The binder covers a surface of the target formed by one face of a helix, together with nearby strand and loop residues. The target is an unannotated protein from an Actinomycetes bacterium, and the sequence shown may be a single domain of it. The binder is a helical minibinder of 77 residues. All structures and effects on binding described here come from computation, not from measurement.

Target sequence: MTVQFLIRMKVNFPDDLSDGDRLELRQQEAIKASALAKEGVLLRLWRADSNTTTWGIWQADKASTIEEVLVSLPLHRYMNTEIHQLTEHPNDPAEK

Starting binder sequence: MKRLMTLDELVALLKRFFRENGLSPKDASNASEQLALARLPGFDEKHLREIAFIFGVPLEVVKEGAEMIREYYAAQQ

Co-folded model of the target and the binder:
């Protein structure tokens, strides 16, 4: 049984991290996200708030798997995350 | 021997490019950061159009910035 999670992510780099290092980390993050999508762990990503915030739908068998994956992200040490475990809603039109 | 551009130099070039195309310093920095993914396989024209919309610049400007990034990484090979 897989469980879905709504996750909000916001990256805050310290002032002393160079623009080149920031770019490298974001590119490494995108590569990791692509790999997680191929594994079925990452389902959707959206940007919000003039692209300053990222929202995503993630899935795993349990919450601890999600936590381990988030720790493994290249941006983890600069990232604030909110994790919301989801359950089905009876009015969800996608189930039709 | 010609010296290869560093990543910091690439970002400085992109910021200057966006400034010359009318963006504030803050918007130029934000646009450069969002465009950083242009070399990755999941980055397509839809993403470029979204950046153009958010920052109020022509799509052609954003496409030129994306090509600078792709050329940078091609030269590093």
């Amino acid at each position: 049984m897989t469980v879905q999670f709504l996750i909000r992510m916001k990256v805050n780099f310290p002032d002393d991290l160079s623009d080149g290092d920031r770019l490298e980390l974001r590119q490494q993050e995108a590569i990791k996200a692509s790999a997680l999508a191929k594994e079925g762990v990452l389902l959707r990503l959206w940007r919000a708030d003039s692209n300053t915030t990222t929202w995503g739908i993630w899935q795993a068998d349990k919450a601890s798997t999600i936590e381990e994956v988030l720790v493994s992200l290249p941006l983890h040490r600069y990232m604030n995350t909110e994790i919301h475990q989801l359950t089905e809603h009876p009015n969800d039109p996608a189930e039709k | 021997m010609k010296r290869l551009m560093t990543l910091d130099e690439l970002v400085a070039l992109l910021k200057r490019f966006f400034r010359e195309n009318g963006l504030s310093p803050k918007d130029a920095s934000n646009a450069s950061e969002q465009l950083a993914l242009a070399r990755l396989p999941g980055f397509d024209e839809k993403h470029l159009r979204e950046i153009a919309f958010i920052f109020g610049v022509p799509l052609e400007v954003v496409k030129e910035g994306a090509e600078m990034i792709r050329e940078y990484y091609a030269a590093q090979q």

The target's helix presents acidic Asp19, Asp21 and Glu24, basic Arg22 and Arg26, polar Gln27 and Ser34, and nonpolar Leu23, Ala30 and Ile31, with backbone exposed at Gly20. Ser18 and Asn51 lie in loops, and Arg47 and Thr52 in strands. Each variant is built on the best design so far and compared with it.

The first variant carries L7K, in the binder's first helix, where Leu7 rests against the target's Gly20, Leu23 and Glu24. It ranks lower than the starting design and is set aside. The model cannot place this variant on the target reliably, so the lysine's contacts are unknown. One possibility is that the starting interface depends on the nonpolar contact that leucine supplies.

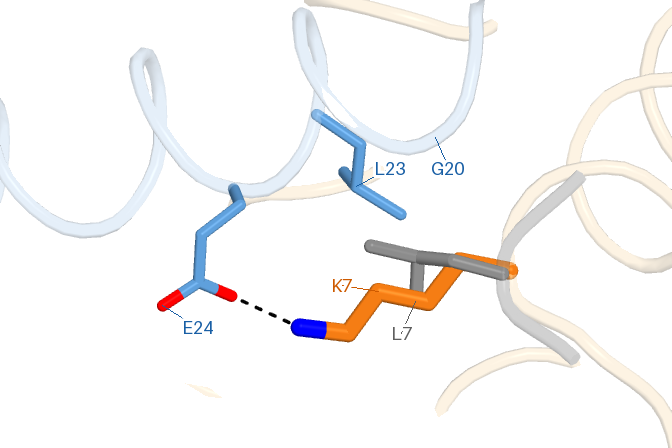
L7K is shown beside the target's Gly20, Leu23 and Glu24, with the old side chain in gray, the new one in orange and target residues in blue. Each close-up shows one of several predicted models, with close polar atoms joined by dashes; the discussion ignores those that don't recur across predictions.

E33D shortens an acidic side chain in the binder's second helix, where Glu33 lies along the target's Arg26 and forms a salt bridge with it. Computed binding is essentially unchanged, and the starting design stays. Asp33 preserves both interactions, and the binder's Gln34 adds a hydrogen bond to the backbone of the target's Ser50. Either acid apparently reaches the flexible arginine.

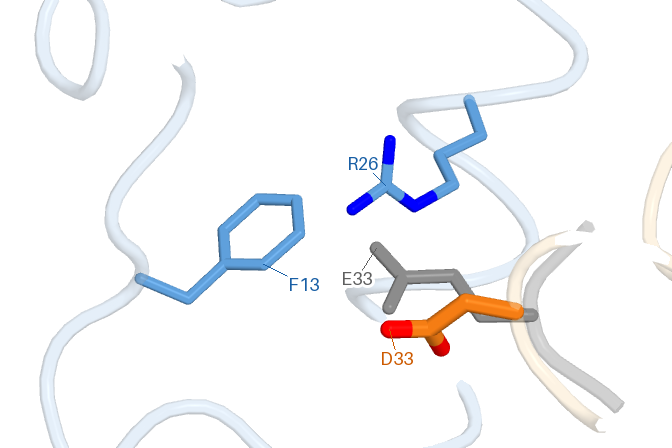
E33D is shown with the target's Phe13 and Arg26.

N30E/E33L/L37T alters three positions along the second helix. Asn30 has no lasting contact with the target, Glu33 pairs with the target's Arg26, and Leu37 leans on that same arginine. The variant is predicted to bind more tightly, and all three edits are carried forward. Glu30 takes over the salt bridge to Arg26, Leu33 lies against the target's Leu23 and Arg26, and Thr37 still touches Arg26. The binder's Gln34 gains contact with the target's Arg47, while its Leu40 leaves the target's Ala30. Moving the acid one helical turn plausibly preserves the charge pair while freeing position 33 to cover nonpolar surface, although no edit can be credited alone.

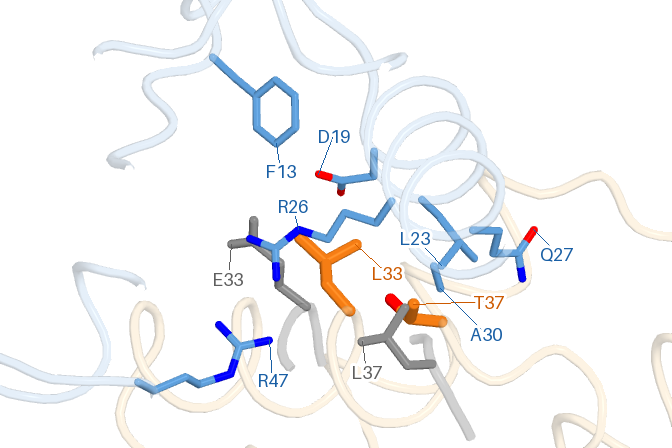
E33L and L37T are shown with the target's Phe13, Asp19, Leu23, Arg26, Gln27, Ala30 and Arg47.

L10M replaces a leucine in the binder's first helix that makes no sustained contact with the target. Computed binding goes down sharply, and the edit is dropped. No dependable bound structure emerges, and interface contacts do not explain the loss. Leu10 may help hold the binder's helices together in a way that the more flexible methionine cannot.

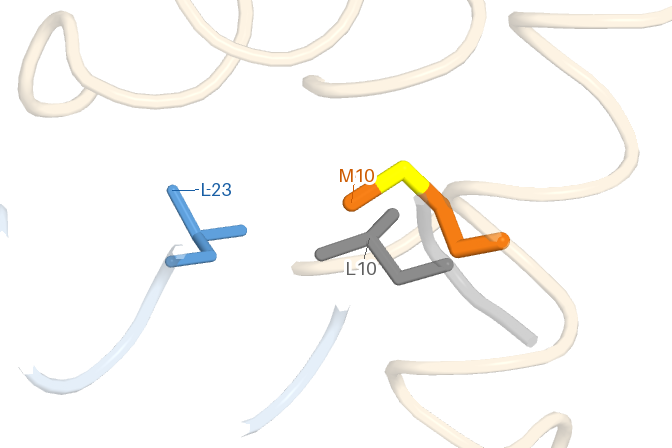
L10M is shown near the target's Leu23.

In D8A, alanine replaces a first-helix aspartate that hydrogen bonds to the target's Ser18 and to the backbone of Gly20. The variant scores far below the best design so far and is discarded. Its position on the target is uncertain. Alanine's side chain cannot form hydrogen bonds, so the edit probably removes an anchor at the start of the target's helix, where exposed backbone amides suit a carboxylate.

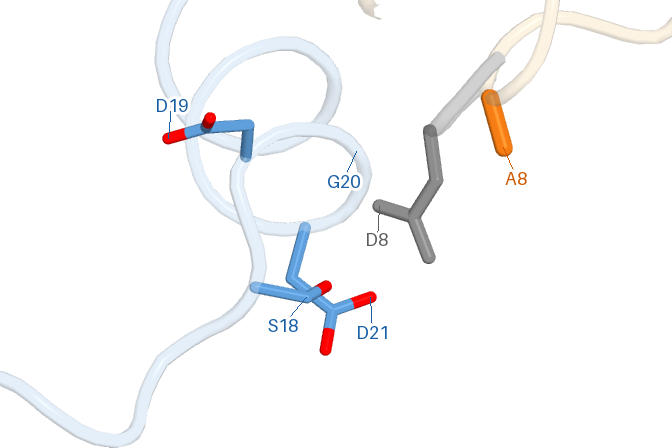
D8A is shown with the target's Ser18, Asp19, Gly20 and Asp21.

D8S/E30Q/Q34F changes three polar residues of the binder. Asp8 bonds to the target's Ser18 and Gly20, Glu30 pairs with Arg26, and Gln34 touches Arg47 while hydrogen bonding to Asn51. Together the edits are predicted to diminish binding greatly, and none is kept. The model again finds no trustworthy arrangement of the two chains. Removing two negative charges and a hydrogen-bonding amide could weaken both ends of the interface, but the share of each edit is unknown.

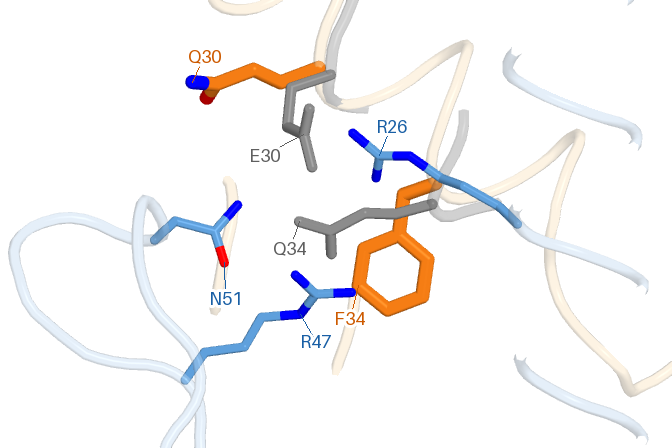
E30Q and Q34F are shown with the target's Arg26, Arg47 and Asn51, with the variant laid onto the earlier design's pose.

L7K is next made in the design that carries N30E/E33L/L37T, where Leu7 touches only the target's Gly20. The variant ranks higher and becomes the best design so far. Lys7 runs along the target's Leu23, forms a salt bridge with Glu24 and hydrogen bonds to Gln27, while the binder's Leu33 also reaches the target's Arg22. Lysine suits this site because its hydrocarbon stem can cover a leucine while its charged tip meets polar partners. The same edit ranked lower in the starting design, so its value depends on context. With Leu33 now covering Leu23, the leucine at position 7 may have become dispensable.

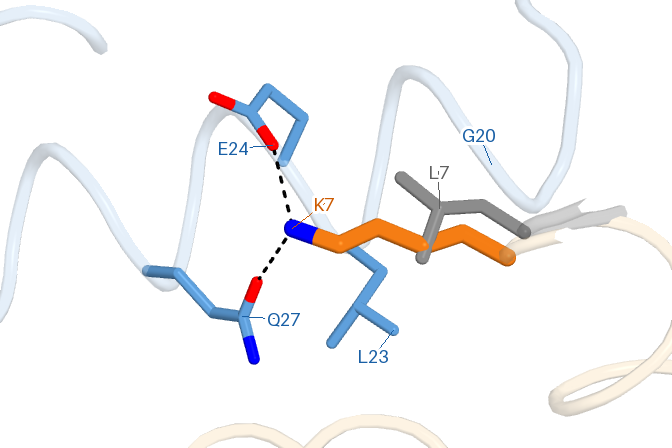
L7K is shown with the target's Gly20, Leu23, Glu24 and Gln27.

D8H puts an imidazole ring in place of the aspartate that bonds to the target's Ser18 and Gly20 backbone. This variant is predicted to bind much more weakly and is not retained. His8 hydrogen bonds to the target's Ser18 and Asp21, including the backbone of Asp21, and sits against Gly20. Elsewhere, the binder's Ser29 bonds to the target's Asp19 and its Gln34 presses against Asn51. These added contacts do not account for the decline. As with alanine, however, the carboxylate and its bond to the Gly20 backbone are gone, which suggests that this particular interaction matters.

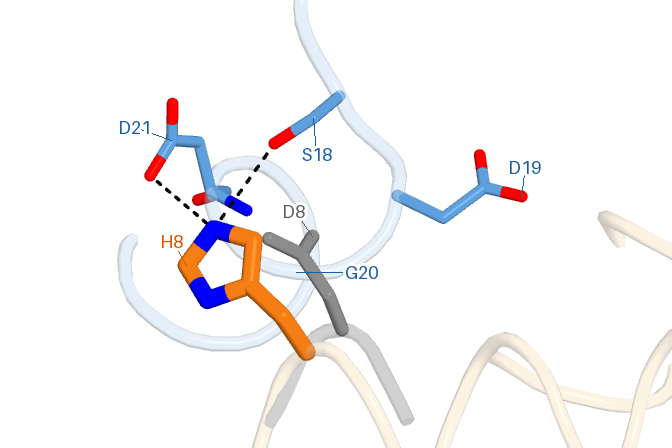
D8H is shown with the target's Ser18, Asp19, Gly20 and Asp21.

E30L/L33V/I54V spans the binder's second and third helices. Glu30 pairs with the target's Arg26, Leu33 covers Arg22, Leu23 and Arg26, and Ile54 lies against Asn51. The variant ranks far lower, and the edits are dropped. Leu30 only grazes the target's Thr52, and the shorter Val33 keeps contact with Arg26 alone. Val54 touches the target's Ser50 and Asn51, and the binder's Gln34 gains contact with Asn51, including a hydrogen bond to its backbone. The lost salt bridge and the reduced cover of Leu23 are both plausible causes.

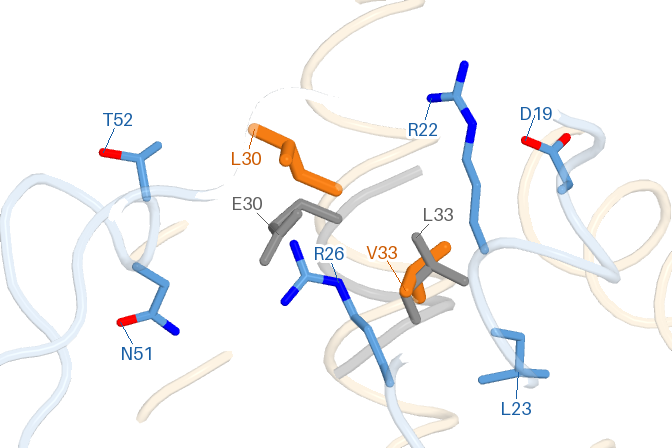
L33V and E30L are shown with the target's Asp19, Arg22, Leu23, Arg26, Asn51 and Thr52.

E30K reverses the charge of the binder residue paired with the target's Arg26. Computed binding goes down steeply, so Glu30 stays. Lys30 makes only marginal contact with the target's Thr52, and the binder's Leu33 loses touch with Arg26. A positive side chain cannot replace the salt bridge and is likely to repel the arginine.

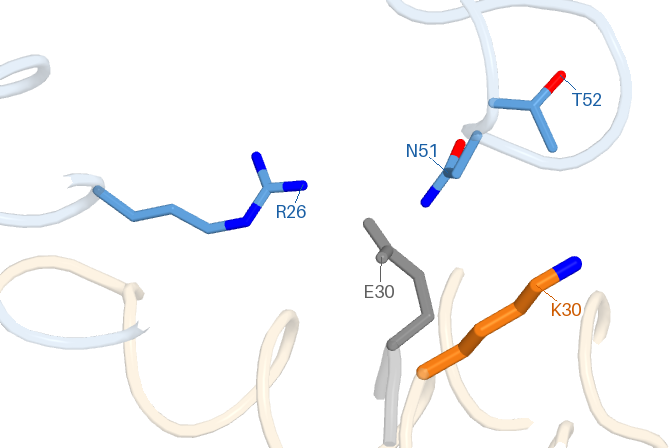
E30K is shown with the target's Arg26, Asn51 and Thr52.

E30L alone substitutes an uncharged side chain for the same glutamate, the partner of the target's Arg26. It scores far below the best design so far and is set aside. Leu30 merely brushes the target's Ser50 and Thr52. Charge repulsion is therefore not needed for a large loss, and the missing salt bridge is the simplest explanation common to leucine and lysine. This edit could also account for the earlier result with E30L/L33V/I54V.

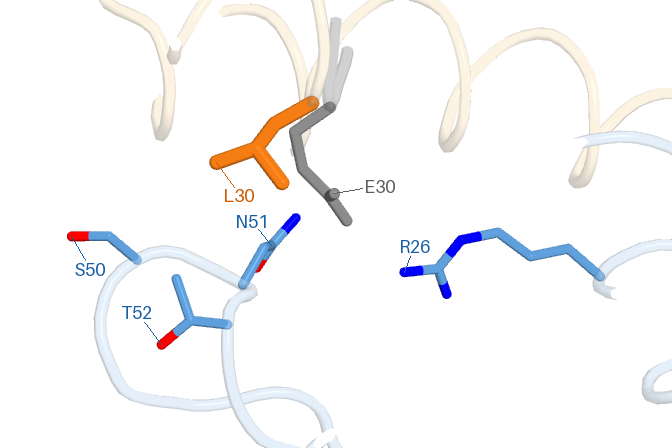
E30L is shown with the target's Arg26, Ser50, Asn51 and Thr52.

K15W replaces a lysine in the binder's first helix that forms a salt bridge with the target's Asp19. The edit is predicted to diminish binding severely and is discarded. The bound arrangement is too uncertain for contacts to be assigned. Tryptophan offers no positive charge to the aspartate, and its large ring may fit poorly at this polar edge.

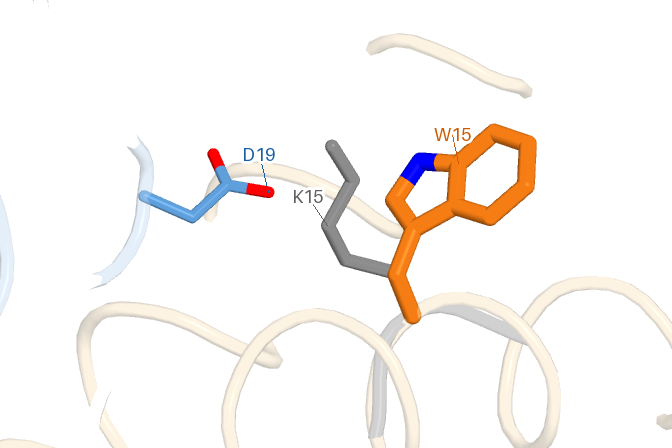
K15W is shown with the target's Asp19, with the variant laid onto the earlier design's pose.

I54S introduces a small polar residue into the binder's third helix, where Ile54 rests on the target's Asn51. Computed binding goes up, and the edit is carried forward. Ser54 makes only slight contact with Asn51, so no new interaction explains the gain. A hydroxyl may simply be a better neighbor for this polar loop than a bulky, branched hydrocarbon.

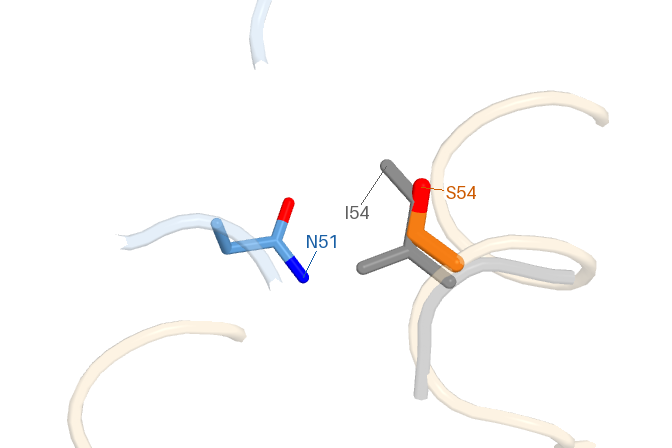
I54S is shown with the target's Asn51.

F55Q changes the adjacent binder residue, a phenylalanine that also lies against the target's Asn51. The variant is predicted to bind far more weakly, and Phe55 stays. Gln55 scarcely reaches Asn51, and the binder's Gln34 loses contact with the target's Arg47. The aromatic ring probably provides a broad surface for the loop and may also support the binder's own structure. The benefit of a polar residue at position 54 does not extend to glutamine here.

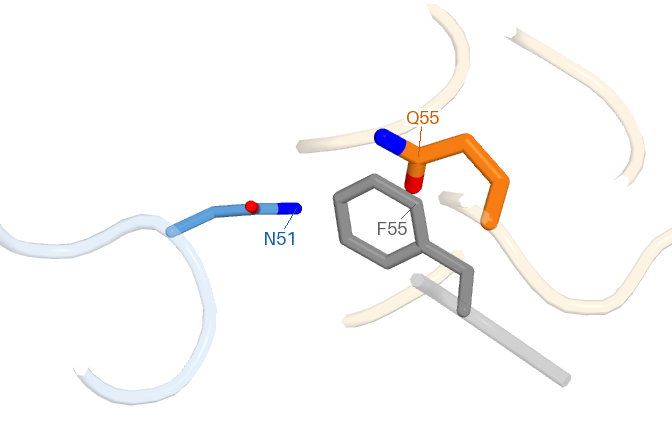
F55Q is shown with the target's Asn51.

Q34E/F55W/Y73N involves three of the binder's helices. Gln34 touches the target's Arg47 and hydrogen bonds to Asn51, Phe55 lies against Asn51, and Tyr73 hydrogen bonds to Gln27. The variant ranks lower and is not kept. Trp55 maintains contact with Asn51, but Glu34 only skims Arg47, and Asn73 has no stable partner on the target. The lost hydrogen bonds at positions 34 and 73 may explain the decline, although the three edits cannot be separated.

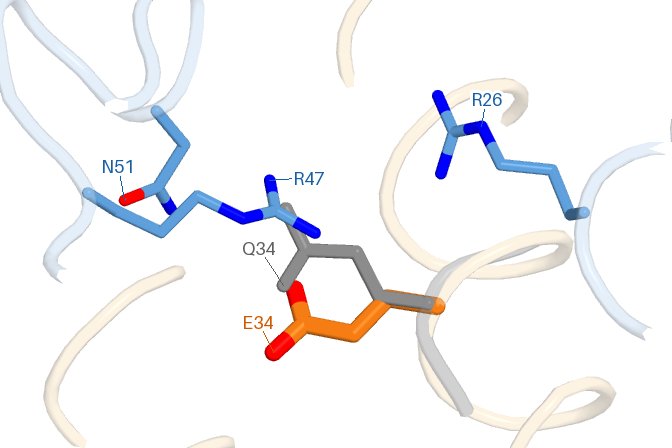
Q34E is shown with the target's Arg26, Arg47 and Asn51.

R39M removes a positive charge from the binder's second helix. Arg39 hydrogen bonded to the target's Gln27 in the starting design, but by now it only brushes Ser34. The edit is predicted to boost binding and joins the best design so far. Met39 has no persistent target contact, yet the binder's Leu40 now lies against the target's Gln27, and its Ser54 hydrogen bonds to Asn51. The effect appears to be indirect, perhaps because removing a poorly paired charge lets the binder settle more closely.

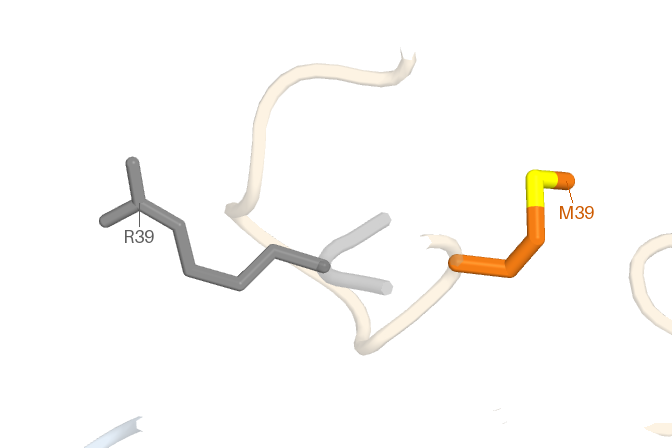
R39M is shown with the old binder laid onto the new pose, and no target residue is close enough to be drawn.

Q34D/V57I/I69V changes Gln34, which contacts the target's Arg47 and Asn51, together with Val57 in a binder loop and Ile69 in the fourth helix, neither of which regularly touches the target. The variant ranks about level with the best design so far and is not adopted. Asp34 forms salt bridges with the target's Arg26 and Arg47, and the binder's Lys7 gains contact with Glu24, while Ile57 and Val69 stay off the interface. However, hydrogen bonds to the target's Asn51 from positions 34 and 54 disappear, as do Asp8's bond to Ser18 and a salt bridge between Glu30 and Arg47. The gains and losses seem to cancel, with the new acid possibly competing with Glu30 for Arg47.

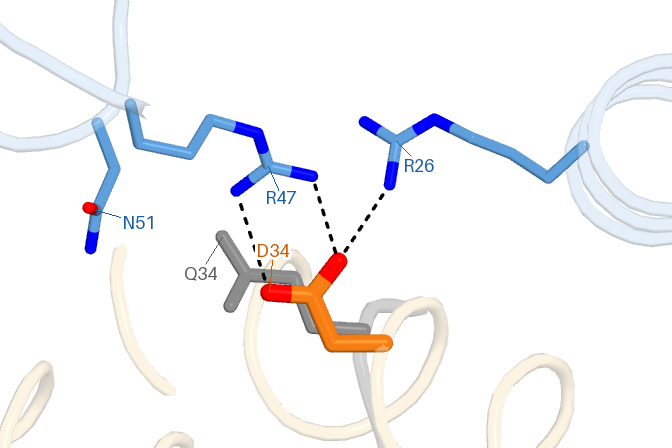
Q34D is shown with the target's Arg26, Arg47 and Asn51.

The best design overall carries L7K/N30E/E33L/L37T/R39M/I54S. It ranks far higher than the starting design, and its interface is modelled with confidence.

Final binder sequence: MKRLMTKDELVALLKRFFRENGLSPKDASEASLQLATAMLPGFDEKHLREIAFSFGVPLEVVKEGAEMIREYYAAQQ

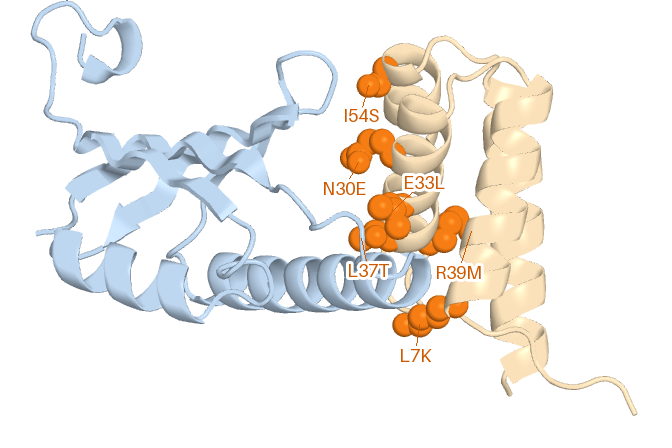
The final complex is shown with the target in pale blue, the binder in pale orange and the side chains that differ from the start as orange spheres.

For this target, the predictions favor a nonpolar center bordered by well-matched polar groups. The binder's Val11, Leu33 and Ala36 gather around the target's Leu23, and its Leu40 and Phe43 cover the stretch of helix from Gln27 to Ser34. At the border, they favor aspartate at binder position 8 for the target's Ser18 and Gly20 backbone, lysine at 15 for Asp19, and glutamate at 30 for Arg26 and Arg47. Lysine at 7 suits the target's Glu24 and Gln27, although its benefit appears only after the edits to the second helix. Near the target's Asn51, the preferred arrangement is a small polar residue at 54 beside an aromatic one at 55. The binder's Gln34 and Tyr73 supply hydrogen bonds to Asn51 and Gln27, though neither is tested alone, and methionine is preferred to arginine at 39.

The predictions argue against replacing the charged residues at binder positions 8, 15 and 30, exchanging Phe55 for glutamine, or changing Leu10 to methionine even though it makes no steady target contact. They also give little reason to add contacts that displace existing ones.